The target is a DUF3906 family protein from Bacillales.

Target sequence: MYLYRLEVECDKGKLVVITAAEDEEKAFSAVDEHVERHFLTMPDIREVTLLEKKRISPGTAYVIET

Starting binder sequence: NNNNSYYEISYEQAVEILKRLAMKVGARLYIFLGTIAKIKKKGSKKAIEIDIYELAASKDYKEILIREFLKEFGDLITEEDILEVIKEV

Predicted structure:
Amino acid sequence: MYLYRLEVECDKGKLVVITAAEDEEKAFSAVDEHVERHFLTMPDIREVTLLEKKRISPGTAYVIET
Amino acid sequence: NNNNSYYEISYEQAVEILKRLAMKVGARLYIFLGTIAKIKKKGSKKAIEIDIYELAASKDYKEILIREFLKEFGDLITEEDILEVIKEV
Repeated sequence: MYLYRLEVECDKGKLVVITAAEDEEKAFSAVDEHVERHFLTMPDIREVTLLEKKRISPGTAYVIET
Repeated sequence: NNNNSYYEISYEQAVEILKRLAMKVGARLYIFLGTIAKIKKKGSKKAIEIDIYELAASKDYKEILIREFLKEFGDLITEEDILEVIKEV
């Protein structure tokens, strides 16, 4: 089980997604599903970039500056 | 003049070309840890898979793009379309 950090480019803007998944394929599927369901209209997802992954354990985290 | 540059195009150019070609065929671009690009349509099991660094360094990068896109999306895109995108970037 891994904690993934992804970046999404779509017509709605740039999004950061953090998801727990068993592998990269499942991480991308989870990102697609959640981004599609996040908006009232179907977003035009153009690029999904997996930037980092970490093995998940108590205390696993990503620090994101905003 | 760069003395025998090991890149034919920049990494950023390669990604931009792949993104524009994916958009032309209605597919999404997925990038794995900055190295592997996968281009597939929603719900499809078929995908183009390209090493971005290998593409950017290849003297044959145009031929690679034509081969991969015509193989998977030849009903949606032509060689001429691919060459036009390359020229734009």

Every structure and binding outcome described here is predicted by computer rather than measured.

## Variant 1: position 29

The binder's Leu29, in its first strand, forms backbone hydrogen bonds with target Arg46 and Val48 and rests against Glu47. Does p.Leu29Ala strengthen binding over the parent sequence, meaning the best design so far?

No, predicted binding gets far weaker, and no reliable bound arrangement emerges. Alanine can make the same backbone bonds, so the leucine side chain probably matters, either by covering the target or by steadying its own strand.

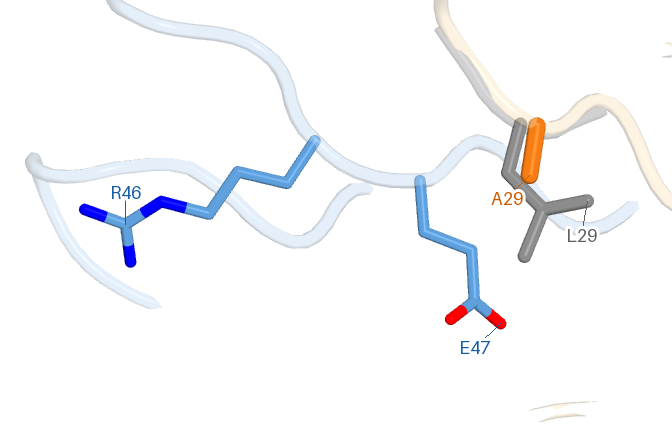
The p.Leu29Ala edit, with the old side chain in gray, the new one in orange, and target Arg46 and Glu47 in blue. Each close-up shows one of several predicted models, with close polar atoms joined by dashes; a bond that most other predictions lack is treated as absent in the text.

## Variant 2: position 28

Binder Arg28, also in the first strand, forms salt bridges with Asp32 and Glu36 on a target helix and leans on target Ile45. Would p.Arg28Lys be expected to raise or lower binding?

Lower it, most likely by a lot, and the binder cannot be placed with confidence. Lysine keeps the charge but lacks arginine's broad, forked tip, which may be needed to engage both acids.

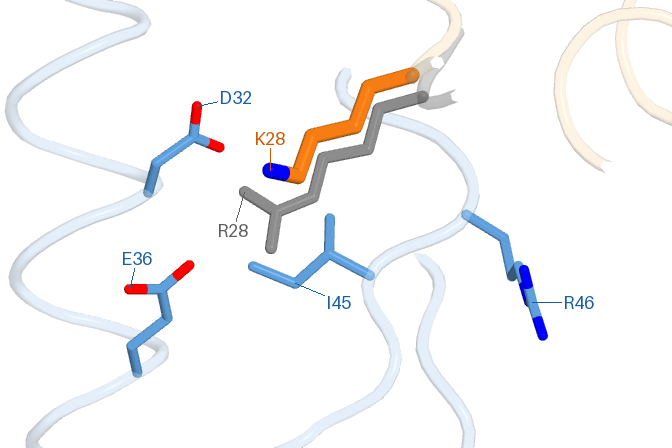
The p.Arg28Lys edit beside target Asp32, Glu36, Ile45 and Arg46.

## Variant 3: position 28

In what direction, if any, would p.Arg28Glu move binding, given that it replaces the same partner of target Asp32 and Glu36?

Sharply downward, according to the prediction, which finds no dependable complex. Glutamate would put a negative charge beside the target's acids, probably turning attraction into repulsion.

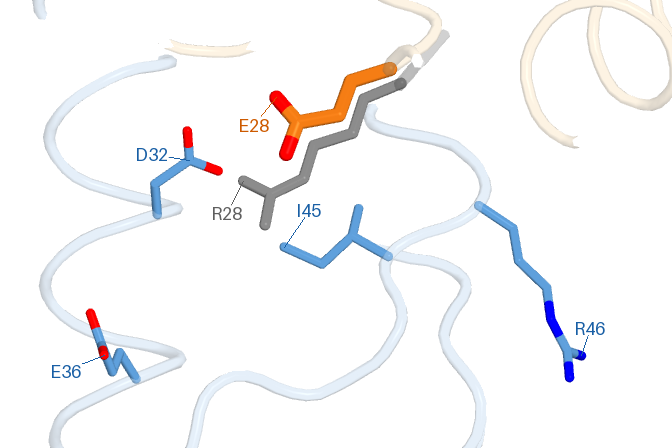
The p.Arg28Glu edit beside target Asp32, Glu36, Ile45 and Arg46.

## Variant 4: position 19

Lys19, in the binder's first helix, forms a salt bridge with target Glu9. Would you expect p.Lys19Arg to destabilise the complex?

No, the complex is predicted to be stabilised. The arginine pairs with target Glu47 instead, on the strand that the binder lies along. Its longer reach may allow a better-placed salt bridge in this setting. The edit joins the parent sequence.

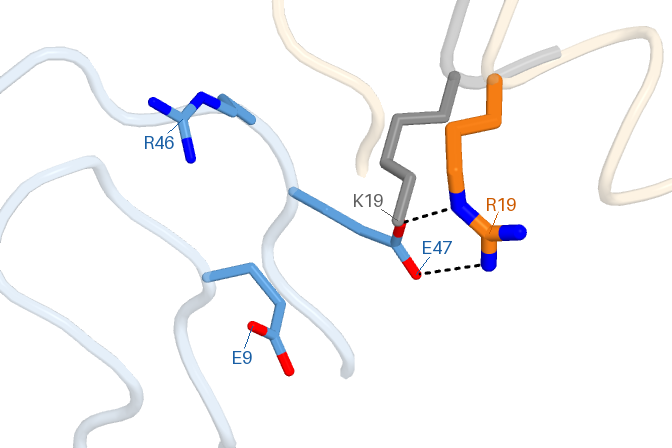
The p.Lys19Arg edit with target Glu9, Arg46 and Glu47.

## Variant 5: position 47

The binder's Ala47 sits in a loop and has no lasting contact with the target. If we swap in p.Ala47Gln, does the binder hold on any differently?

Not really; the modelled hold is about the same. Glutamine finds no steady partner either, which probably explains the indifference. The edit is not kept.

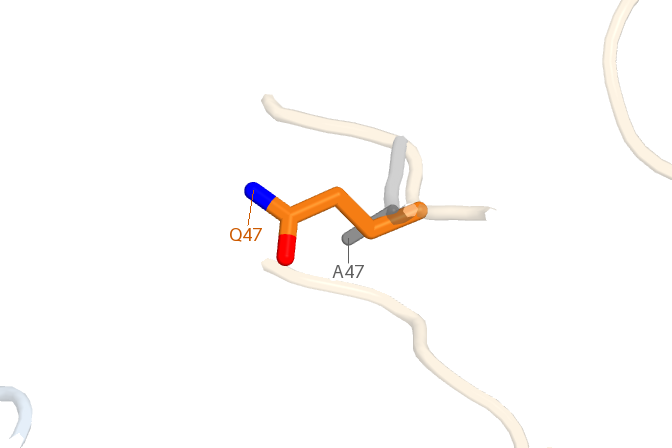
The p.Ala47Gln edit, with no target residue close enough to draw.

## Variant 6: positions 5, 45, 47 and 49

This variant combines the loop edits p.Ser5Glu, p.Lys45Asp and p.Ala47Glu with p.Glu49Ala in the binder's third strand. None of the old residues steadily touches the target. Is it true, as my colleague thinks, that it binds more poorly than the parent sequence?

No, predicted binding is comparable. The new residues also lack steady target contacts, so the added negative charge seems to fall where it matters little. The parent sequence is unchanged.

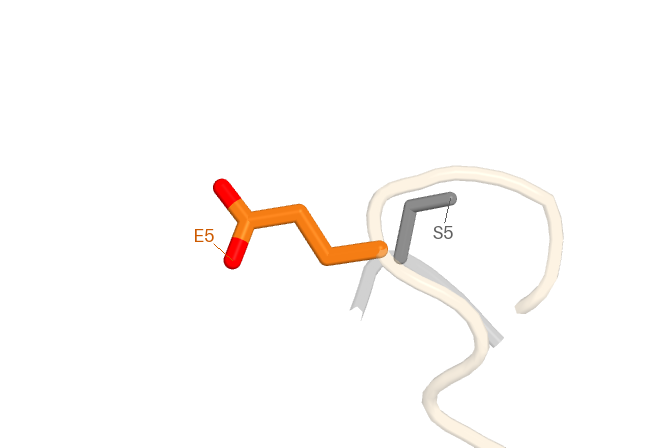
The p.Ser5Glu edit, with no target residue near enough to show.

## Variant 7: positions 19, 29, 30 and 32

Binder Arg19 pairs with target Glu47, and binder Leu29 bonds to the target's strand. In the binder's first strand, Tyr30 lies against target Phe28, Asp32 and Val48 and hydrogen-bonds to that aspartate, while Phe32 covers target Glu24, Glu25 and Phe28. Do p.Arg19Gln, p.Leu29His, p.Tyr30Met and p.Phe32Lys together strengthen the hold?

No, computed binding is far weaker, with no trustworthy placement of the binder. Giving up both a salt bridge and the tyrosine hydroxyl is a plausible cause, but no single edit can be blamed.

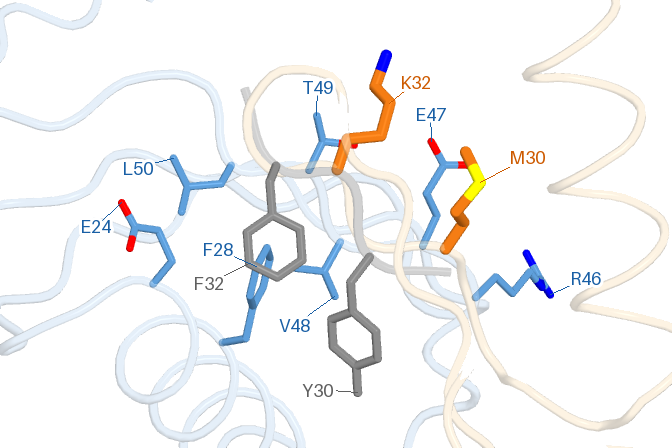
The p.Phe32Lys and p.Tyr30Met edits, laid onto the earlier design's pose, near target Glu24, Phe28 and Arg46 through Leu50.

## Variant 8: positions 29, 30, 33 and 34

Binder Leu29 rests on target Glu47, and binder Tyr30 bonds to target Asp32. In the binder loop that follows, Leu33 makes a backbone bond with target Leu50 and lies along Leu50 through Glu52, while Gly34 just grazes target Leu50. Would p.Leu29Phe, p.Tyr30Trp, p.Leu33Ala and p.Gly34Ala together raise or lower binding?

They are expected to lower it greatly, and no convincing complex forms. Larger rings may crowd the paired strands while alanine at position 33 gives up packing, though these effects cannot be separated here.

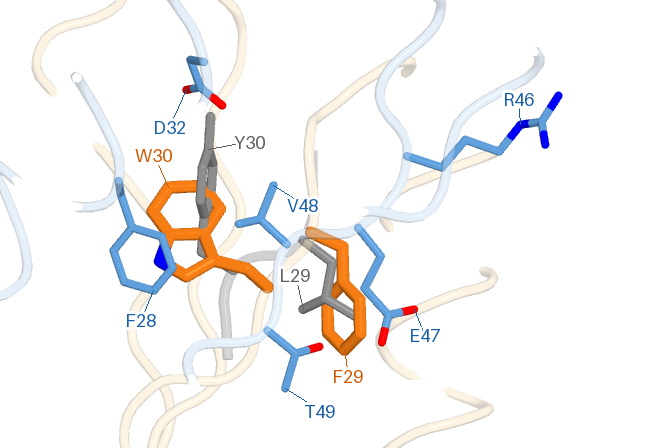
The p.Tyr30Trp and p.Leu29Phe edits, laid onto the earlier design's pose, near target Phe28, Asp32 and Arg46 through Thr49.

## Variant 9: position 38

Lys38, in the binder's second strand, forms a salt bridge with target Glu25. Which way, if any, would p.Lys38Phe move binding?

Neither way; predicted binding stays about where it is. The new ring settles against target Phe28, so aromatic packing may roughly repay the lost salt bridge. The parent sequence keeps its lysine.

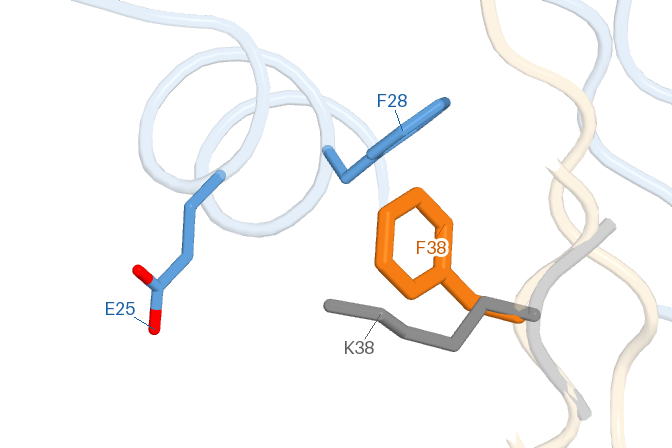
The p.Lys38Phe edit with target Glu25 and Phe28.

## Variant 10: position 31

Ile31, in the binder's first strand, makes backbone hydrogen bonds with target Val48 and Leu50 and presses against Thr49. Would you expect p.Ile31Ala to destabilise the complex?

Yes, the predicted loss is large. Alanine keeps those backbone bonds and still touches target Thr49, so the contacts alone do not explain it. Isoleucine buries more surface and favors a strand shape more than alanine does, and either could matter.

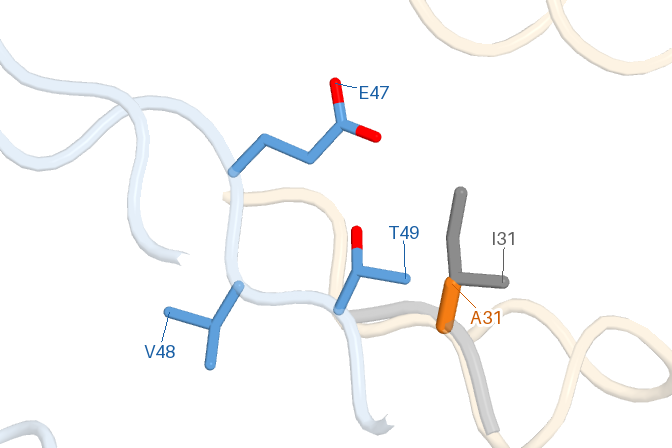
The p.Ile31Ala edit with target Glu47, Val48 and Thr49.

## Variant 11: position 28

Binder Arg28 bridges target Asp32 and Glu36 and rests on Ile45. With p.Arg28Ala swapped in, does the binder hold on any differently?

Yes, it loses much of its modelled hold. Alanine only brushes target Ile45 and Arg46, and the salt bridges are gone. A short, neutral side chain apparently has nothing to offer this acidic patch.

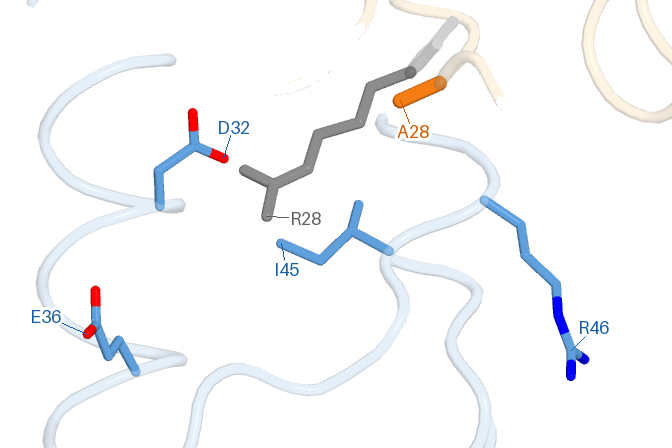
The p.Arg28Ala edit beside target Asp32, Glu36, Ile45 and Arg46.

## Variant 12: positions 19, 32, 33 and 42

The binder's Arg19 and loop residue Lys42 form salt bridges with target Glu47 and Glu36, respectively. Its Phe32 covers target Glu24, Glu25 and Phe28, and its Leu33 lines target Leu50 through Glu52. My colleague thinks that combining p.Arg19Leu, p.Phe32Ala, p.Leu33Gln and p.Lys42Asp weakens binding. Do you agree?

Yes, predicted binding is far poorer, and the binder's position becomes uncertain. Lost salt bridges, a new acid near target Glu36 and reduced hydrophobic packing could all contribute, but the variant isolates none of them.

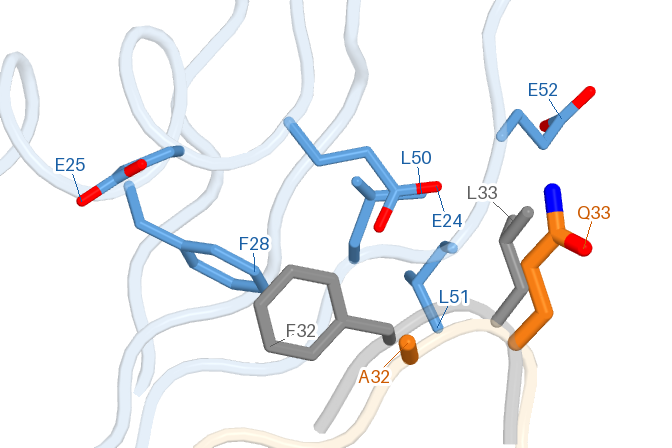
The p.Leu33Gln and p.Phe32Ala edits with target Glu24, Glu25, Phe28 and Leu50 through Glu52.

## Variant 13: position 19

Does p.Arg19Leu alone, replacing the binder's salt-bridge partner for target Glu47, strengthen binding?

No, predicted binding gets weaker. Binder Leu19 and Met23 now lean on target Arg46. Farther off, binder Arg28 loses its bridge to target Glu36, and binder Tyr30 loses both its hydrogen bond and its packing with target Asp32. The binder may shift a little, trading useful polar contacts for less valuable packing.

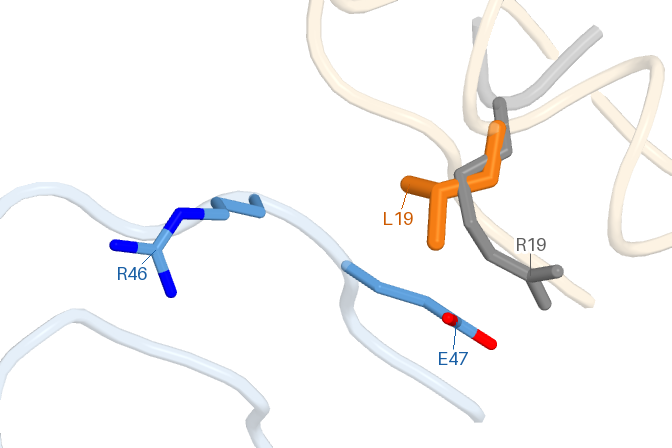
The p.Arg19Leu edit with target Arg46 and Glu47.

## Variant 14: position 28

Relative to the parent sequence, where binder Arg28 reaches target Asp32, Glu36 and Ile45, would p.Arg28His raise or lower binding?

It is predicted to lower it steeply, leaving no well-defined complex. Histidine is shorter and mostly uncharged at neutral pH. Taken with lysine, glutamate and alanine, this suggests that the site needs arginine's charge, length and shape together.

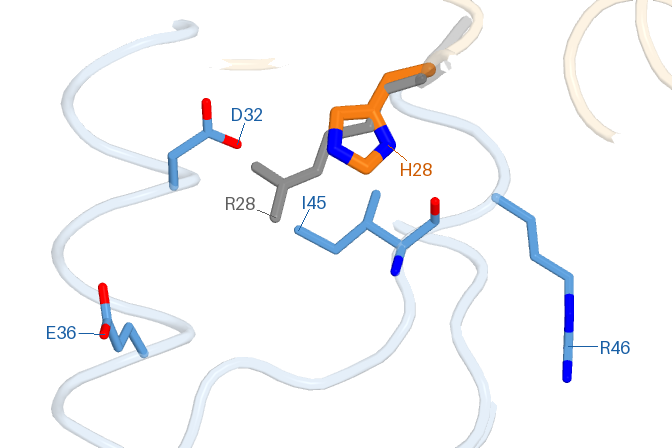
The p.Arg28His edit beside target Asp32, Glu36, Ile45 and Arg46.

## Variant 15: position 32

Binder Phe32 lies against Glu24, Glu25 and Phe28 of the target. In what direction, if any, would p.Phe32Ser move binding?

Strongly upward, in the prediction. Serine hydrogen-bonds to target Glu24 and still touches Phe28. A small hydroxyl-bearing side chain probably suits this acidic spot better than a bulky, oily ring. The edit enters the parent sequence alongside p.Lys19Arg.

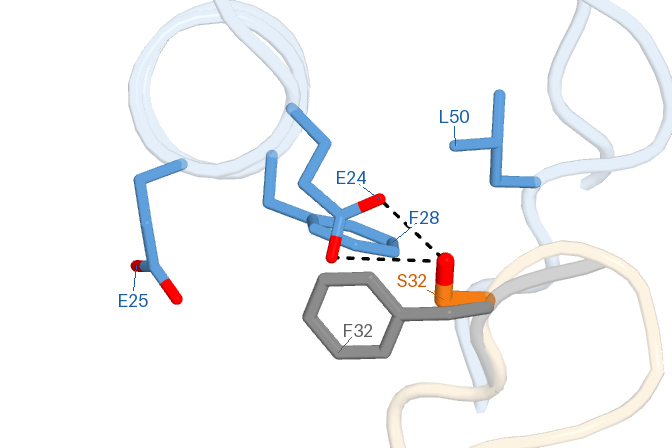
The p.Phe32Ser edit with target Glu24, Glu25, Phe28 and Leu50.

## Variant 16: positions 7, 19, 35 and 47

Binder Arg19 pairs with target Glu47, while the binder's loop residues Tyr7 and Ala47 and second-strand Thr35 have no steady target contact. Would you expect p.Tyr7Glu, p.Arg19Lys, p.Thr35Gly and p.Ala47Gln together to destabilise the complex?

No, the modelled complex is more stable. The restored Lys19 lies against target Glu9 and forms a salt bridge with it, and the other new residues make no lasting contact. Binder Met23, Ile31 and Leu33 gain packing with target Arg46, Glu47 and Leu51, respectively. Meanwhile, binder Ser32 lets go of target Glu24 and Phe28, and binder Leu33 loses its backbone bond to target Leu50.

The binder may be settling more snugly along the target's strand. No one edit earns the credit, so this does not show that lysine beats arginine. All four are carried forward.

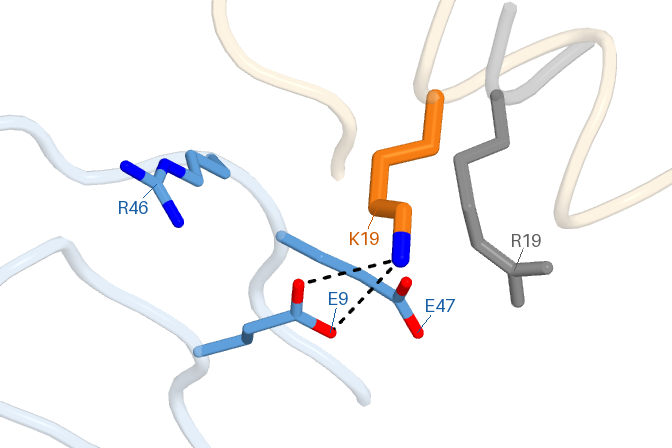
The p.Arg19Lys edit with target Glu9, Arg46 and Glu47.

## Variant 17: position 29

Binder Leu29 still bonds to the backbone of target Arg46 and Val48 and rests on Glu47. If we swap in p.Leu29Phe alone, does the hold change?

Yes, the predicted hold loosens. Phenylalanine keeps those contacts, but binder Lys19, Met23 and Ile31 lose their packing with target Glu9, Arg46 and Glu47, respectively. The ring may nudge its neighbours away. Since alanine also fares poorly, an intermediate size seems to fit best.

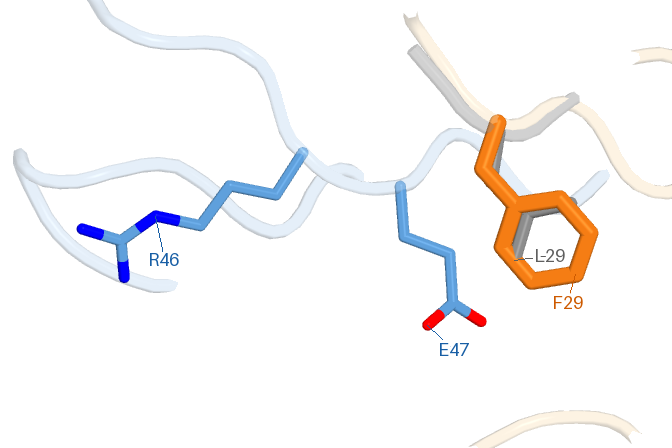
The p.Leu29Phe edit with target Arg46 and Glu47.

## Variant 18: position 30

Binder Tyr30 nestles against target Phe28, Asp32 and Val48 and hydrogen-bonds to the aspartate. Is it true, as my colleague thinks, that p.Tyr30Phe binds more poorly than the parent sequence?

Yes, the prediction backs your colleague by a wide margin. The ring still meets target Phe28 and Val48 but no longer Asp32, and binder Arg28 and Lys42 both lose their salt bridges to target Glu36. Only a hydroxyl is removed, which suggests that it helps align the surrounding polar contacts.

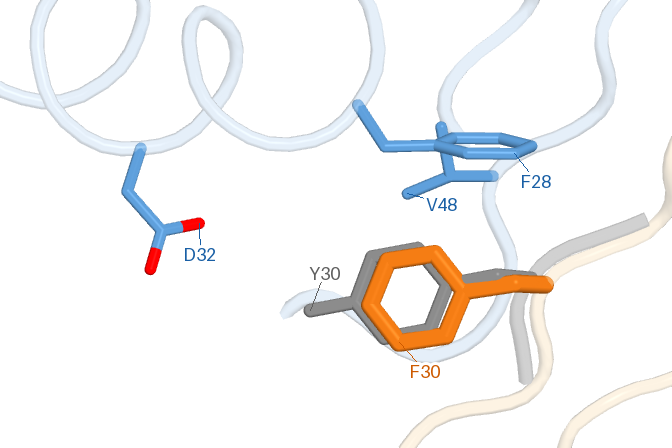
The p.Tyr30Phe edit with target Phe28, Asp32 and Val48.

## Which design comes out ahead?

Variant 16 does, with predicted binding far better than the starting design's and a confidently modelled interface. It carries p.Tyr7Glu, p.Phe32Ser, p.Thr35Gly and p.Ala47Gln, with position 19 back at its original lysine.

Final binder sequence: NNNNSYEEISYEQAVEILKRLAMKVGARLYISLGGIAKIKKKGSKKQIEIDIYELAASKDYKEILIREFLKEFGDLITEEDILEVIKEV

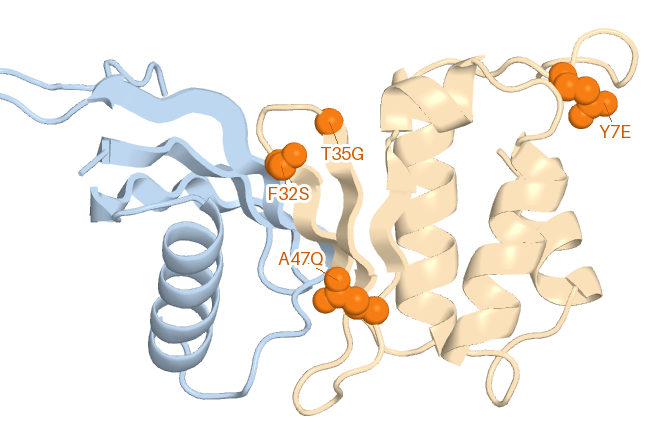
The whole final complex, with the target in pale blue, the binder in pale orange and the side chains that differ from the start as orange spheres.

## What does this target want from a binder?

The predictions favor a binder strand, positions 28 to 31, whose backbone pairs with target Arg46, Val48 and Leu50. On one face, they favor arginine at 28 and tyrosine at 30 to meet the target's acidic helix around Asp32 and Glu36. On the other, they favor leucine at 29 and isoleucine at 31 against target Glu47 and Thr49.

Around that core, modelled binding prefers serine to phenylalanine at binder position 32, although the serine's hydrogen bond does not persist in the final design. It also favors a positive side chain at 19, within reach of target Glu9 or Glu47. Binder Met23 and Leu33 add packing and Lys42 adds a salt bridge, but none is tested alone.

The predictions argue against replacing binder Arg28 or Tyr30, even with close relatives, against shrinking Leu29 or Ile31 to alanine, and against a bulky ring at 29 or leucine at 19.